Biochemist: A phenylalanine sits on a helix of guanine deaminase, among arginines and lysines. What are the sequences of this target and of the 63-residue minibinder facing it?

Target: MRHIPNSRWMKLALFSAQRGIKRSAGGPFGAVIVYKGRALSVAHNTVLKKNDPTCHAEINAIREASRKLKTFDLRHCVIYSTTEPCPMCFAAIHWARIPLVVYGTGIRDVARRGFNELFISNQRMKQIGKSKVRVKPDFMKEECLRLLEDWDQKAGKKTY

Starting binder: SDELFDAVHQLMVAVLRGQDIDEPKEKLREAFKAATGGENWEDMANKLIEKIVKEMEGDEDDQ

Structure prediction before any mutation:
């Protein structure tokens, strides 16, 4: 599978994350799953809105994509995430057979903001688990950092 | 405003899903008018719409 990372998907993921922040749905995280050149799923974190610690942007995106395609197998998809998937989300990407994840900011950028991170990088996950998921880091990193900075300015924000 | 923000999001999604964008464009113009109300609101709304569509179709200029 050959996919050339494109800014339009990350721009949509970023805007979805901002929508989630504005609605107090969860932390500053967005995700888009691309299928056949289209935005199959568009999601943001809903941990606070749903009172569900697993409702990360990537999990929400995978659930929506799987439901729309009526399959757990997303091998023809690419996932864009504004931030490096946590270990839970990377495992979900692996189990969904998504061949490529494109992300902007890394786990260290998020950890500086007080989220309860499980400190394992996607590359370490790949090494130990022998995962074939390809990882494209630092895609539109400056814009994705700005999303985290916007979060820093939000009054009444809650980390988890 | 929240309505304008949501209208922008809906337009972006429609473009990137290859859907008809007429209704999203109209919702954006309505939300823009409500948020600003100025004499030139329509021209400014149309410029915002053009910018969004161009950015979401950004690879059309790949040479």
């Amino acid at each position: 599978m050959r996919h050339i990372p494109n800014s339009r998907w990350m721009k949509l993921a970023l805007f979805s994350a901002q929508r989630g922040i504005k609605r107090s749905a969860g932390g500053p995280f967005g995700a888009v799953i691309v299928y056949k050149g289209r935005a199959l799923s568009v999601a943001h974190n809903t941990v606070l809105k749903k009172n569900d610690p697993t409702c990360h942007a990537e999990i929400n995106a995978i659930r929506e994509a799987s439901r729309k395609l009526k399959t757990f197998d997303l091998r023809h998809c690419v996932i864009y995430s504004t931030t490096e998937p946590c270990p839970m989300c990377f495992a979900a990407i692996h189990w969904a057979r998504i061949p490529l994840v494109v992300y902007g900011t890394g786990i260290r950028d998020v950890a500086r903001r007080g989220f309860n991170e499980l400190f394992i990088s996607n590359q370490r996950m790949k090494q130990i688990g022998k995962s074939k998921v390809r990882v494209k880091p630092d895609f539109m990193k400056e814009e994705c950092l700005r999303l985290l900075e916007d979060w820093d300015q939000k009054a009444g924000k809650k980390t988890y | 405003s929240d309505e304008l923000f949501d209208a922008v999001h809906q337009l972006m999604v429609a473009v990137l899903r290859g859907q008809d964008i007429d209704e999203p464009k109209e919702k954006l113009r309505e939300a823009f008018k409500a948020a600003t109300g100025g004499e030139n609101w329509e021209d400014m709304a149309n410029k915002l719409i053009e910018k969004i569509v161009k950015e979401m179709e950004g690879d059309e200029d790949d040479q």

Structural biologist: That is the target's Phe15, which lies against the binder's first helix. Every structure and outcome here is computed, with nothing measured in a lab. Each variant is compared with the template, the best design so far.

Biochemist: What does Phe5Glu/Glu55Gln do to the binder?

Structural biologist: Phe5 packs against target Phe15, Gln18, Arg19 and Lys22, while Glu55 grazes target Arg8 and Lys11. Predicted binding is far weaker, with no reliable pose. A charge in place of the ring may spoil nonpolar packing, but the two substitutions cannot be separated.

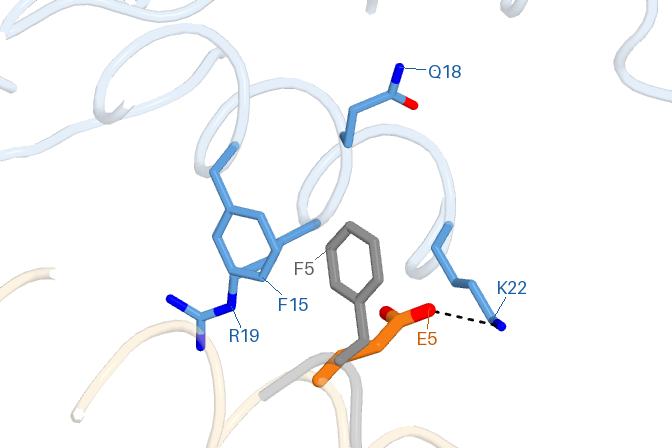
Phe5Glu beside target Phe15, Gln18, Arg19 and Lys22, with the old side chain gray, the new one orange and target residues blue. Dashes in these pictures mark polar contacts in a single prediction; the text goes by what most predictions agree on, which may be fewer bonds.

Biochemist: And Leu16Lys?

Structural biologist: Leu16 rests on target Arg8, Trp9 and Leu12, and makes a backbone hydrogen bond with target Ala39. Predicted affinity is much lower, and the binder has no clear placement. A positive charge probably suits neither the nonpolar patch nor the neighbouring arginine.

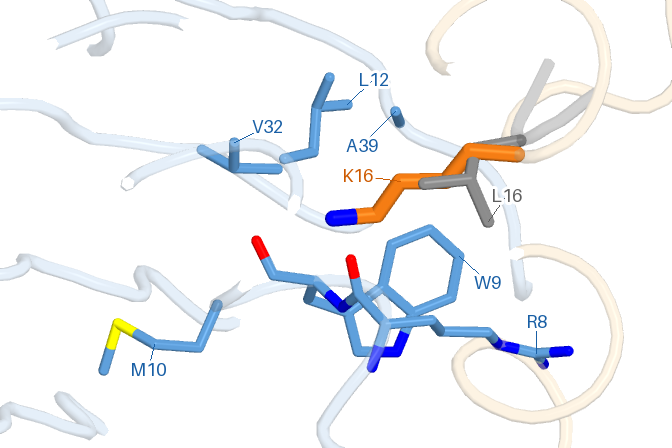
Leu16Lys, overlaid on the earlier pose, near target Arg8, Trp9, Leu12 and Ala39.

Biochemist: What about Phe5Met?

Structural biologist: This again replaces the ring lying against target Phe15, Gln18, Arg19 and Lys22. Predicted binding is stronger, so Met5 enters the template. It touches the same residues, and its flexible nonpolar chain may simply fit them more closely.

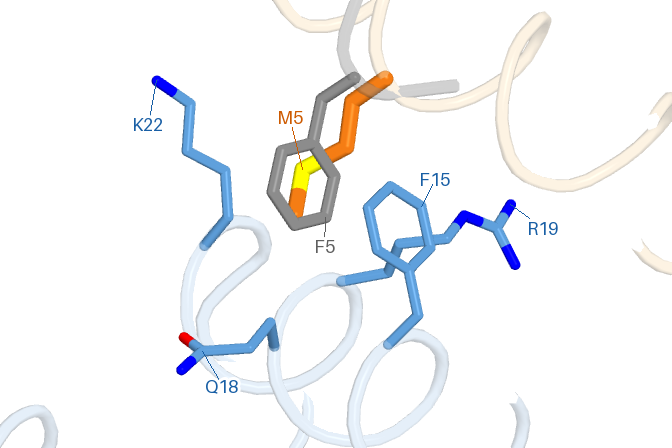
Phe5Met with target Phe15, Gln18, Arg19 and Lys22.

Biochemist: How does His9Phe/Leu16Ile/Asp62Glu fare?

Structural biologist: His9 contacts target Phe15 and hydrogen-bonds to target Arg19. Leu16 covers the patch around target Trp9, and Asp62, in the binder's tail, has a hydrogen bond to target Asn6 and a salt bridge with target Arg8. Predicted affinity falls sharply. No dependable pose remains to show which substitution is responsible.

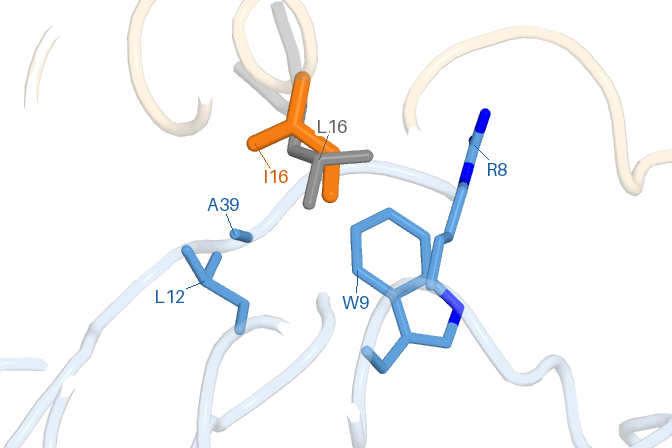
Leu16Ile near target Arg8, Trp9, Leu12 and Ala39.

Biochemist: And Leu16Ala?

Structural biologist: It shortens the side chain resting on target Arg8, Trp9 and Leu12. Predicted binding is about the same, and the template stays. Ala16 loses that packing but keeps the backbone bond to target Ala39, while binder Met56 shifts from target Lys11 to Arg8 and Leu12. Position 16 seems to tolerate lost bulk better than added positive charge.

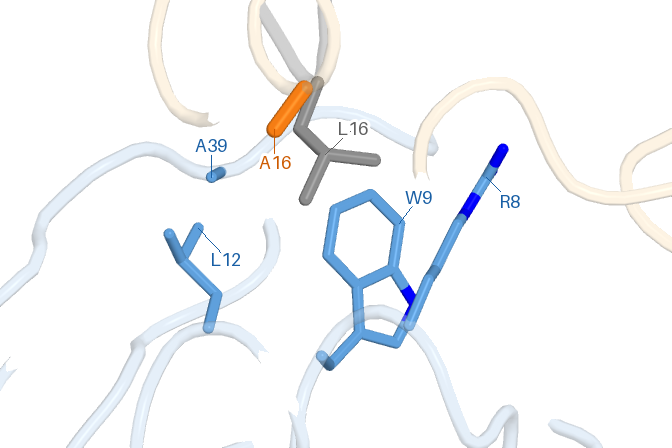
Leu16Ala with target Arg8, Trp9, Leu12 and Ala39.

Biochemist: What happens with His9Leu?

Structural biologist: His9 lies against target Phe15 and Arg19, hydrogen-bonding to the latter. Predicted binding is much weaker, with no trustworthy pose. Leucine cannot make that bond, which may matter in this particular template.

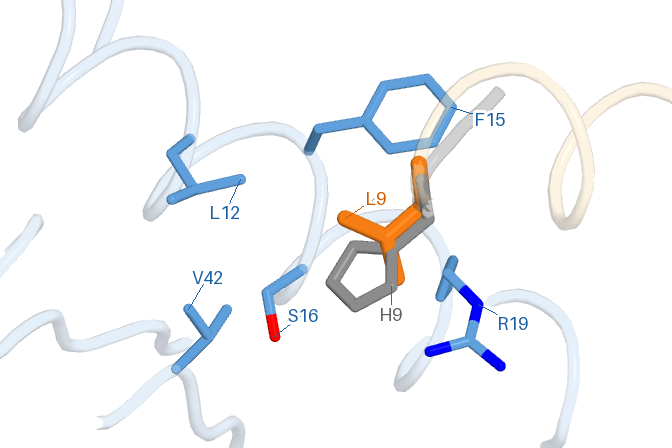
His9Leu among target Leu12, Phe15, Arg19 and Val42.

Biochemist: And Asp2Glu/Met56Phe/Glu57Asn?

Structural biologist: Asp2 forms a salt bridge with target Lys22. On the binder's third helix, Met56 leans on target Lys11 and Glu57 makes a backbone hydrogen bond to target Arg8. Predicted affinity drops steeply, and the pose is uncertain. Added bulk or lost negative charge could be responsible, but neither is isolated.

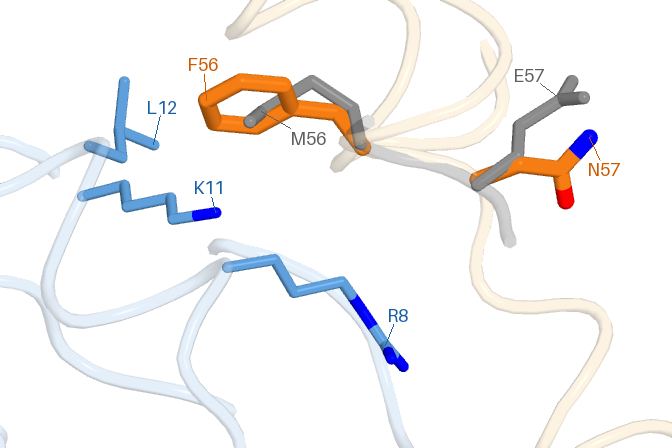
Met56Phe and Glu57Asn near target Arg8, Lys11 and Leu12.

Biochemist: What does Arg17Asn do?

Structural biologist: Arg17 hydrogen-bonds to the backbone of target Ala39 and Leu40, close to the like charge of target Lys68. Predicted binding is essentially unchanged, so the template stands. Asn17 packs against target Arg38 and Ala39, with hydrogen bonds to both. Relief from repulsion may be offset by losing the bonds from binder Asp2 to target Lys22 and binder Leu16 to target Ala39.

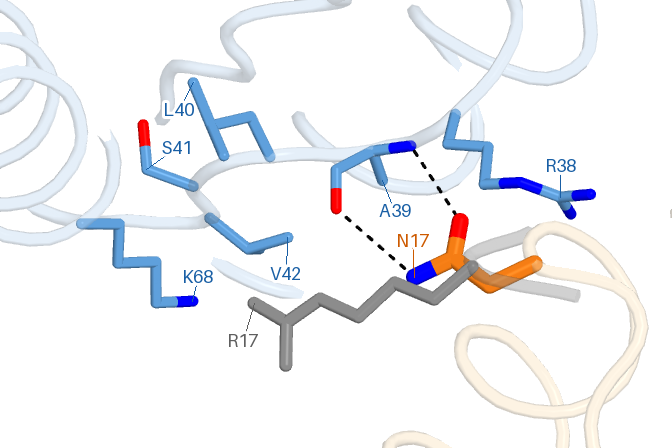
Arg17Asn beside target Arg38, Ala39, Leu40 and Lys68.

Biochemist: And His9Tyr/Arg17Phe/Glu55Val?

Structural biologist: His9 bonds to target Arg19, Arg17 bonds to the target strand at Ala39 and Leu40, and Glu55 brushes target Arg8 and Lys11. Predicted binding is far weaker, with no settled pose. Phenylalanine's ring cannot hydrogen-bond to that strand, though any of the substitutions could contribute.

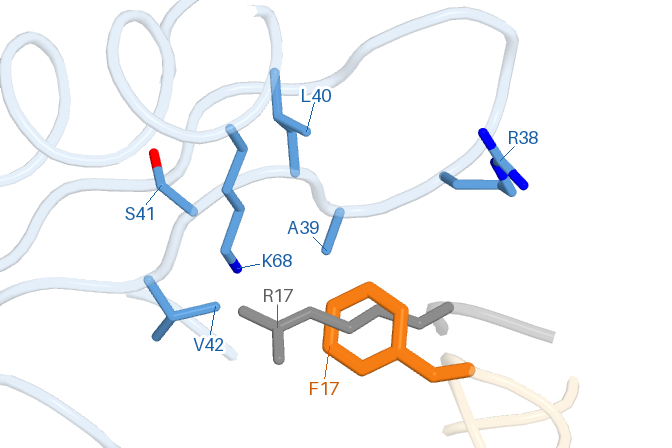
Arg17Phe near target Arg38, Ala39, Leu40 and Lys68.

Biochemist: How about Asp2Ile/Arg17Asn?

Structural biologist: Asp2 pairs with target Lys22, and Arg17 reaches the target strand near Lys68. Predicted affinity is higher, and both substitutions join the template. Ile2 packs against target Lys22 and Arg23, presumably along their nonpolar stems, while Asn17 again engages target Arg38 and Ala39. Since Arg17Asn alone is neutral, the gain likely comes from Asp2Ile or from the pairing.

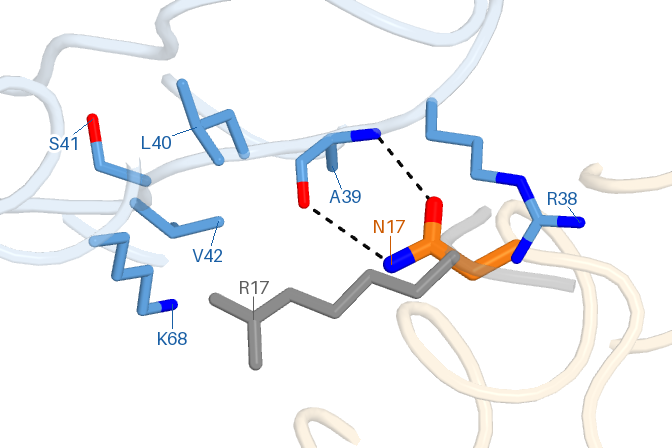
Arg17Asn with target Arg38, Ala39, Val42 and Lys68.

Biochemist: What about His9Leu/Asp61Asn?

Structural biologist: His9 now touches target Val42 as well as Phe15 and Arg19, and Asp61 only skims target Ile4. Predicted binding holds level, and neither substitution is kept. Leu9 packs against target Phe15 and Arg19 without the hydrogen bond, and Asn61 makes no lasting contact. That bond appears dispensable here, so leucine's effect seems to depend on the rest of the binder.

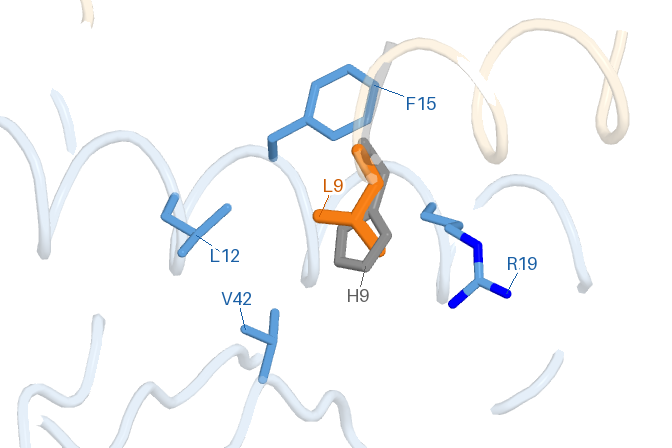
His9Leu beside target Leu12, Phe15, Arg19 and Val42.

Biochemist: And Asp6Ala/His9Asn?

Structural biologist: Asp6 forms salt bridges with target Arg19 and Arg23, next to His9 and its bond to Arg19. Predicted affinity is much lower. Ala6 hardly reaches target Arg19, and Asn9 touches target Phe15 and Arg19 but loses the hydrogen bond and target Val42. The preceding variant tolerates those position 9 losses, so the missing salt bridges are the likelier cause, although asparagine itself may fit poorly.

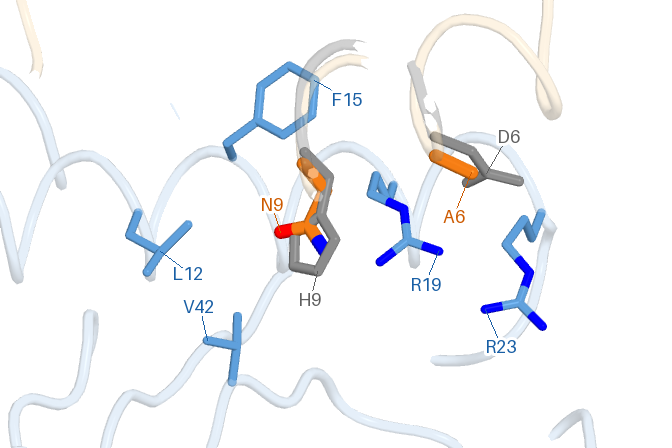
Asp6Ala and His9Asn with target Phe15, Arg19, Arg23 and Val42.

Biochemist: What does Met12Trp do?

Structural biologist: Met12 nestles against target Leu12 and Phe15. Predicted binding is weaker. Trp12 keeps both contacts and adds target Lys11, which also gains a salt bridge with binder Glu55. However, binder Met56 loses its contacts with target Arg8 and Lys11, suggesting that the large ring crowds it out.

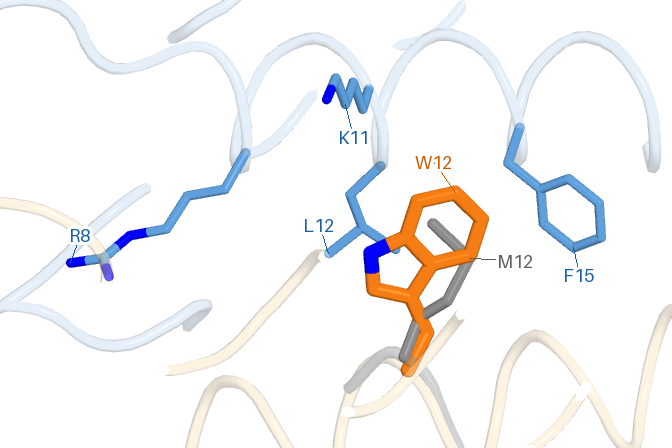
Met12Trp among target Arg8, Lys11, Leu12 and Phe15.

Biochemist: And Asp43Glu?

Structural biologist: Asp43, on the binder's third helix, has no consistent contact with the target. Predicted affinity is much the same, and the template stays. Glu43 makes none either, as might be expected of a similar side chain away from the interface.

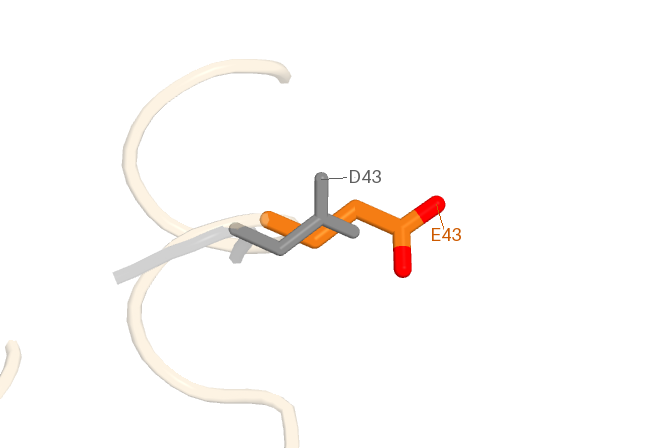
Asp43Glu, with no target residue close enough to draw.

Biochemist: What about Ile2Val?

Structural biologist: Ile2 lies along target Lys22 and Arg23. Predicted binding is comparable, so isoleucine stays. Val2 only grazes those residues, which suggests that close packing here is not essential and leaves the earlier gain only partly explained.

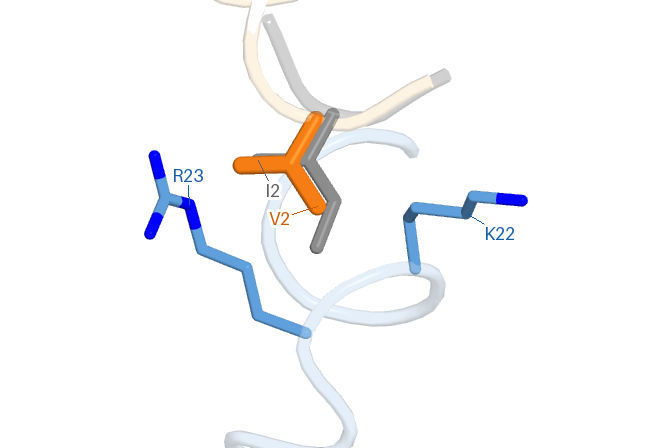
Ile2Val next to target Lys22 and Arg23.

Biochemist: And Glu60Ala?

Structural biologist: Glu60 sits in the binder's acidic tail without a regular target partner. Predicted affinity shows no real change, and the template is retained. Ala60 has no partner either, so this charge seems to contribute little.

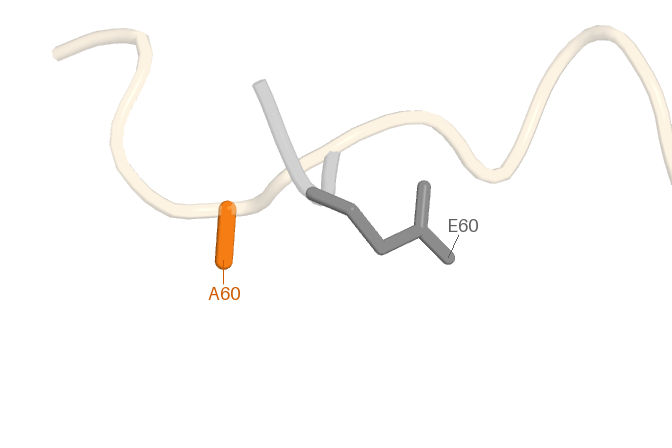
Glu60Ala, with the old binder overlaid on the new pose and no target residue near enough to draw.

Biochemist: How does His9Leu/Leu16Ala/Glu55Asp fare?

Structural biologist: His9 contacts target Phe15, Arg19 and Val42, Leu16 rests on target Arg8, Trp9 and Leu12, and Glu55 just reaches target Arg8 and Lys11. Predicted binding is stronger, and all three are kept. Leu9 packs against target Phe15 and Val42, Ala16 touches target Arg8 and Trp9, and Asp55 makes a backbone hydrogen bond to target Lys11. Binder Met12 gains target Lys11 and binder Met56 gains target Leu12, though binder Asp6 loses target Arg23. The smaller Ala16 may let the helices settle differently, but no single substitution can take the credit.

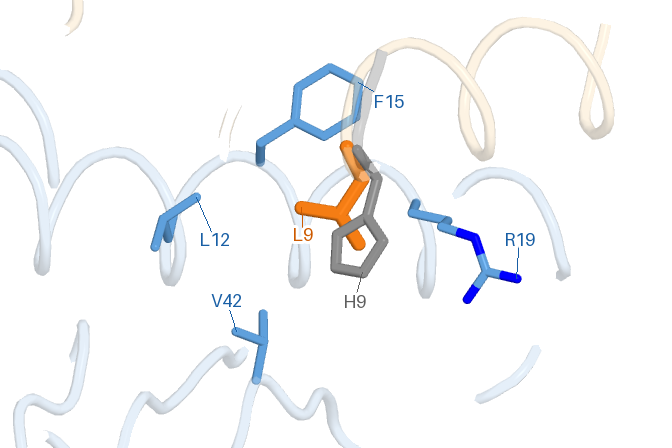
His9Leu with target Leu12, Phe15, Arg19 and Val42.

Biochemist: Which design is best overall?

Structural biologist: That last variant, carrying Asp2Ile/Phe5Met/His9Leu/Leu16Ala/Arg17Asn/Glu55Asp. Its predicted binding is far stronger than the starting binder's, and its interface is modelled with confidence.

Final binder: SIELMDAVLQLMVAVANGQDIDEPKEKLREAFKAATGGENWEDMANKLIEKIVKDMEGDEDDQ

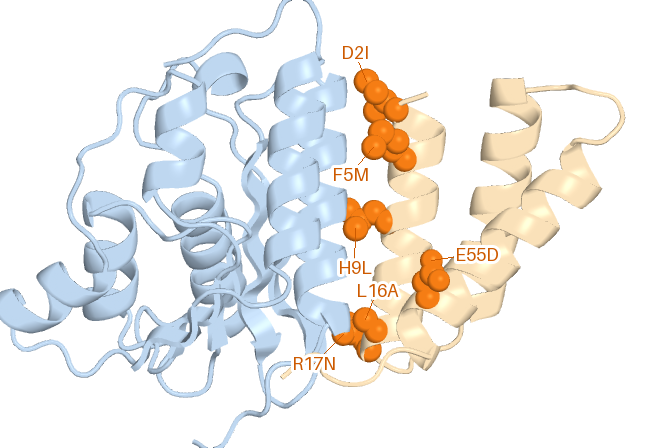
The whole final complex, with the target pale blue, the binder pale orange and the side chains that differ from the start as orange spheres.

Biochemist: So what does this target want from a binder?

Structural biologist: The predictions favor a nonpolar helix face over target Leu12 and Phe15, supplied by binder Met5, Val8, Leu9, Met12 and Val13. Methionine is preferred to phenylalanine at 5 and to tryptophan at 12, while leucine at 9 suits only some backgrounds. Alanine suffices at 16, and isoleucine or valine serves at 2.

Around that core, they favor Asn17 bonding to the backbone of target Ala39, Met56 lying across target Arg8, Lys11 and Leu12, and acidic residues facing the basic rim, with Asp6 at target Arg19 and Asp59 at target Lys11. They argue against lysine at 16 and tryptophan at 12. Less certainly, since these come only in combinations, they also disfavor a charge at 5, removing Asp6, and aromatic rings at 9, 17 or 56.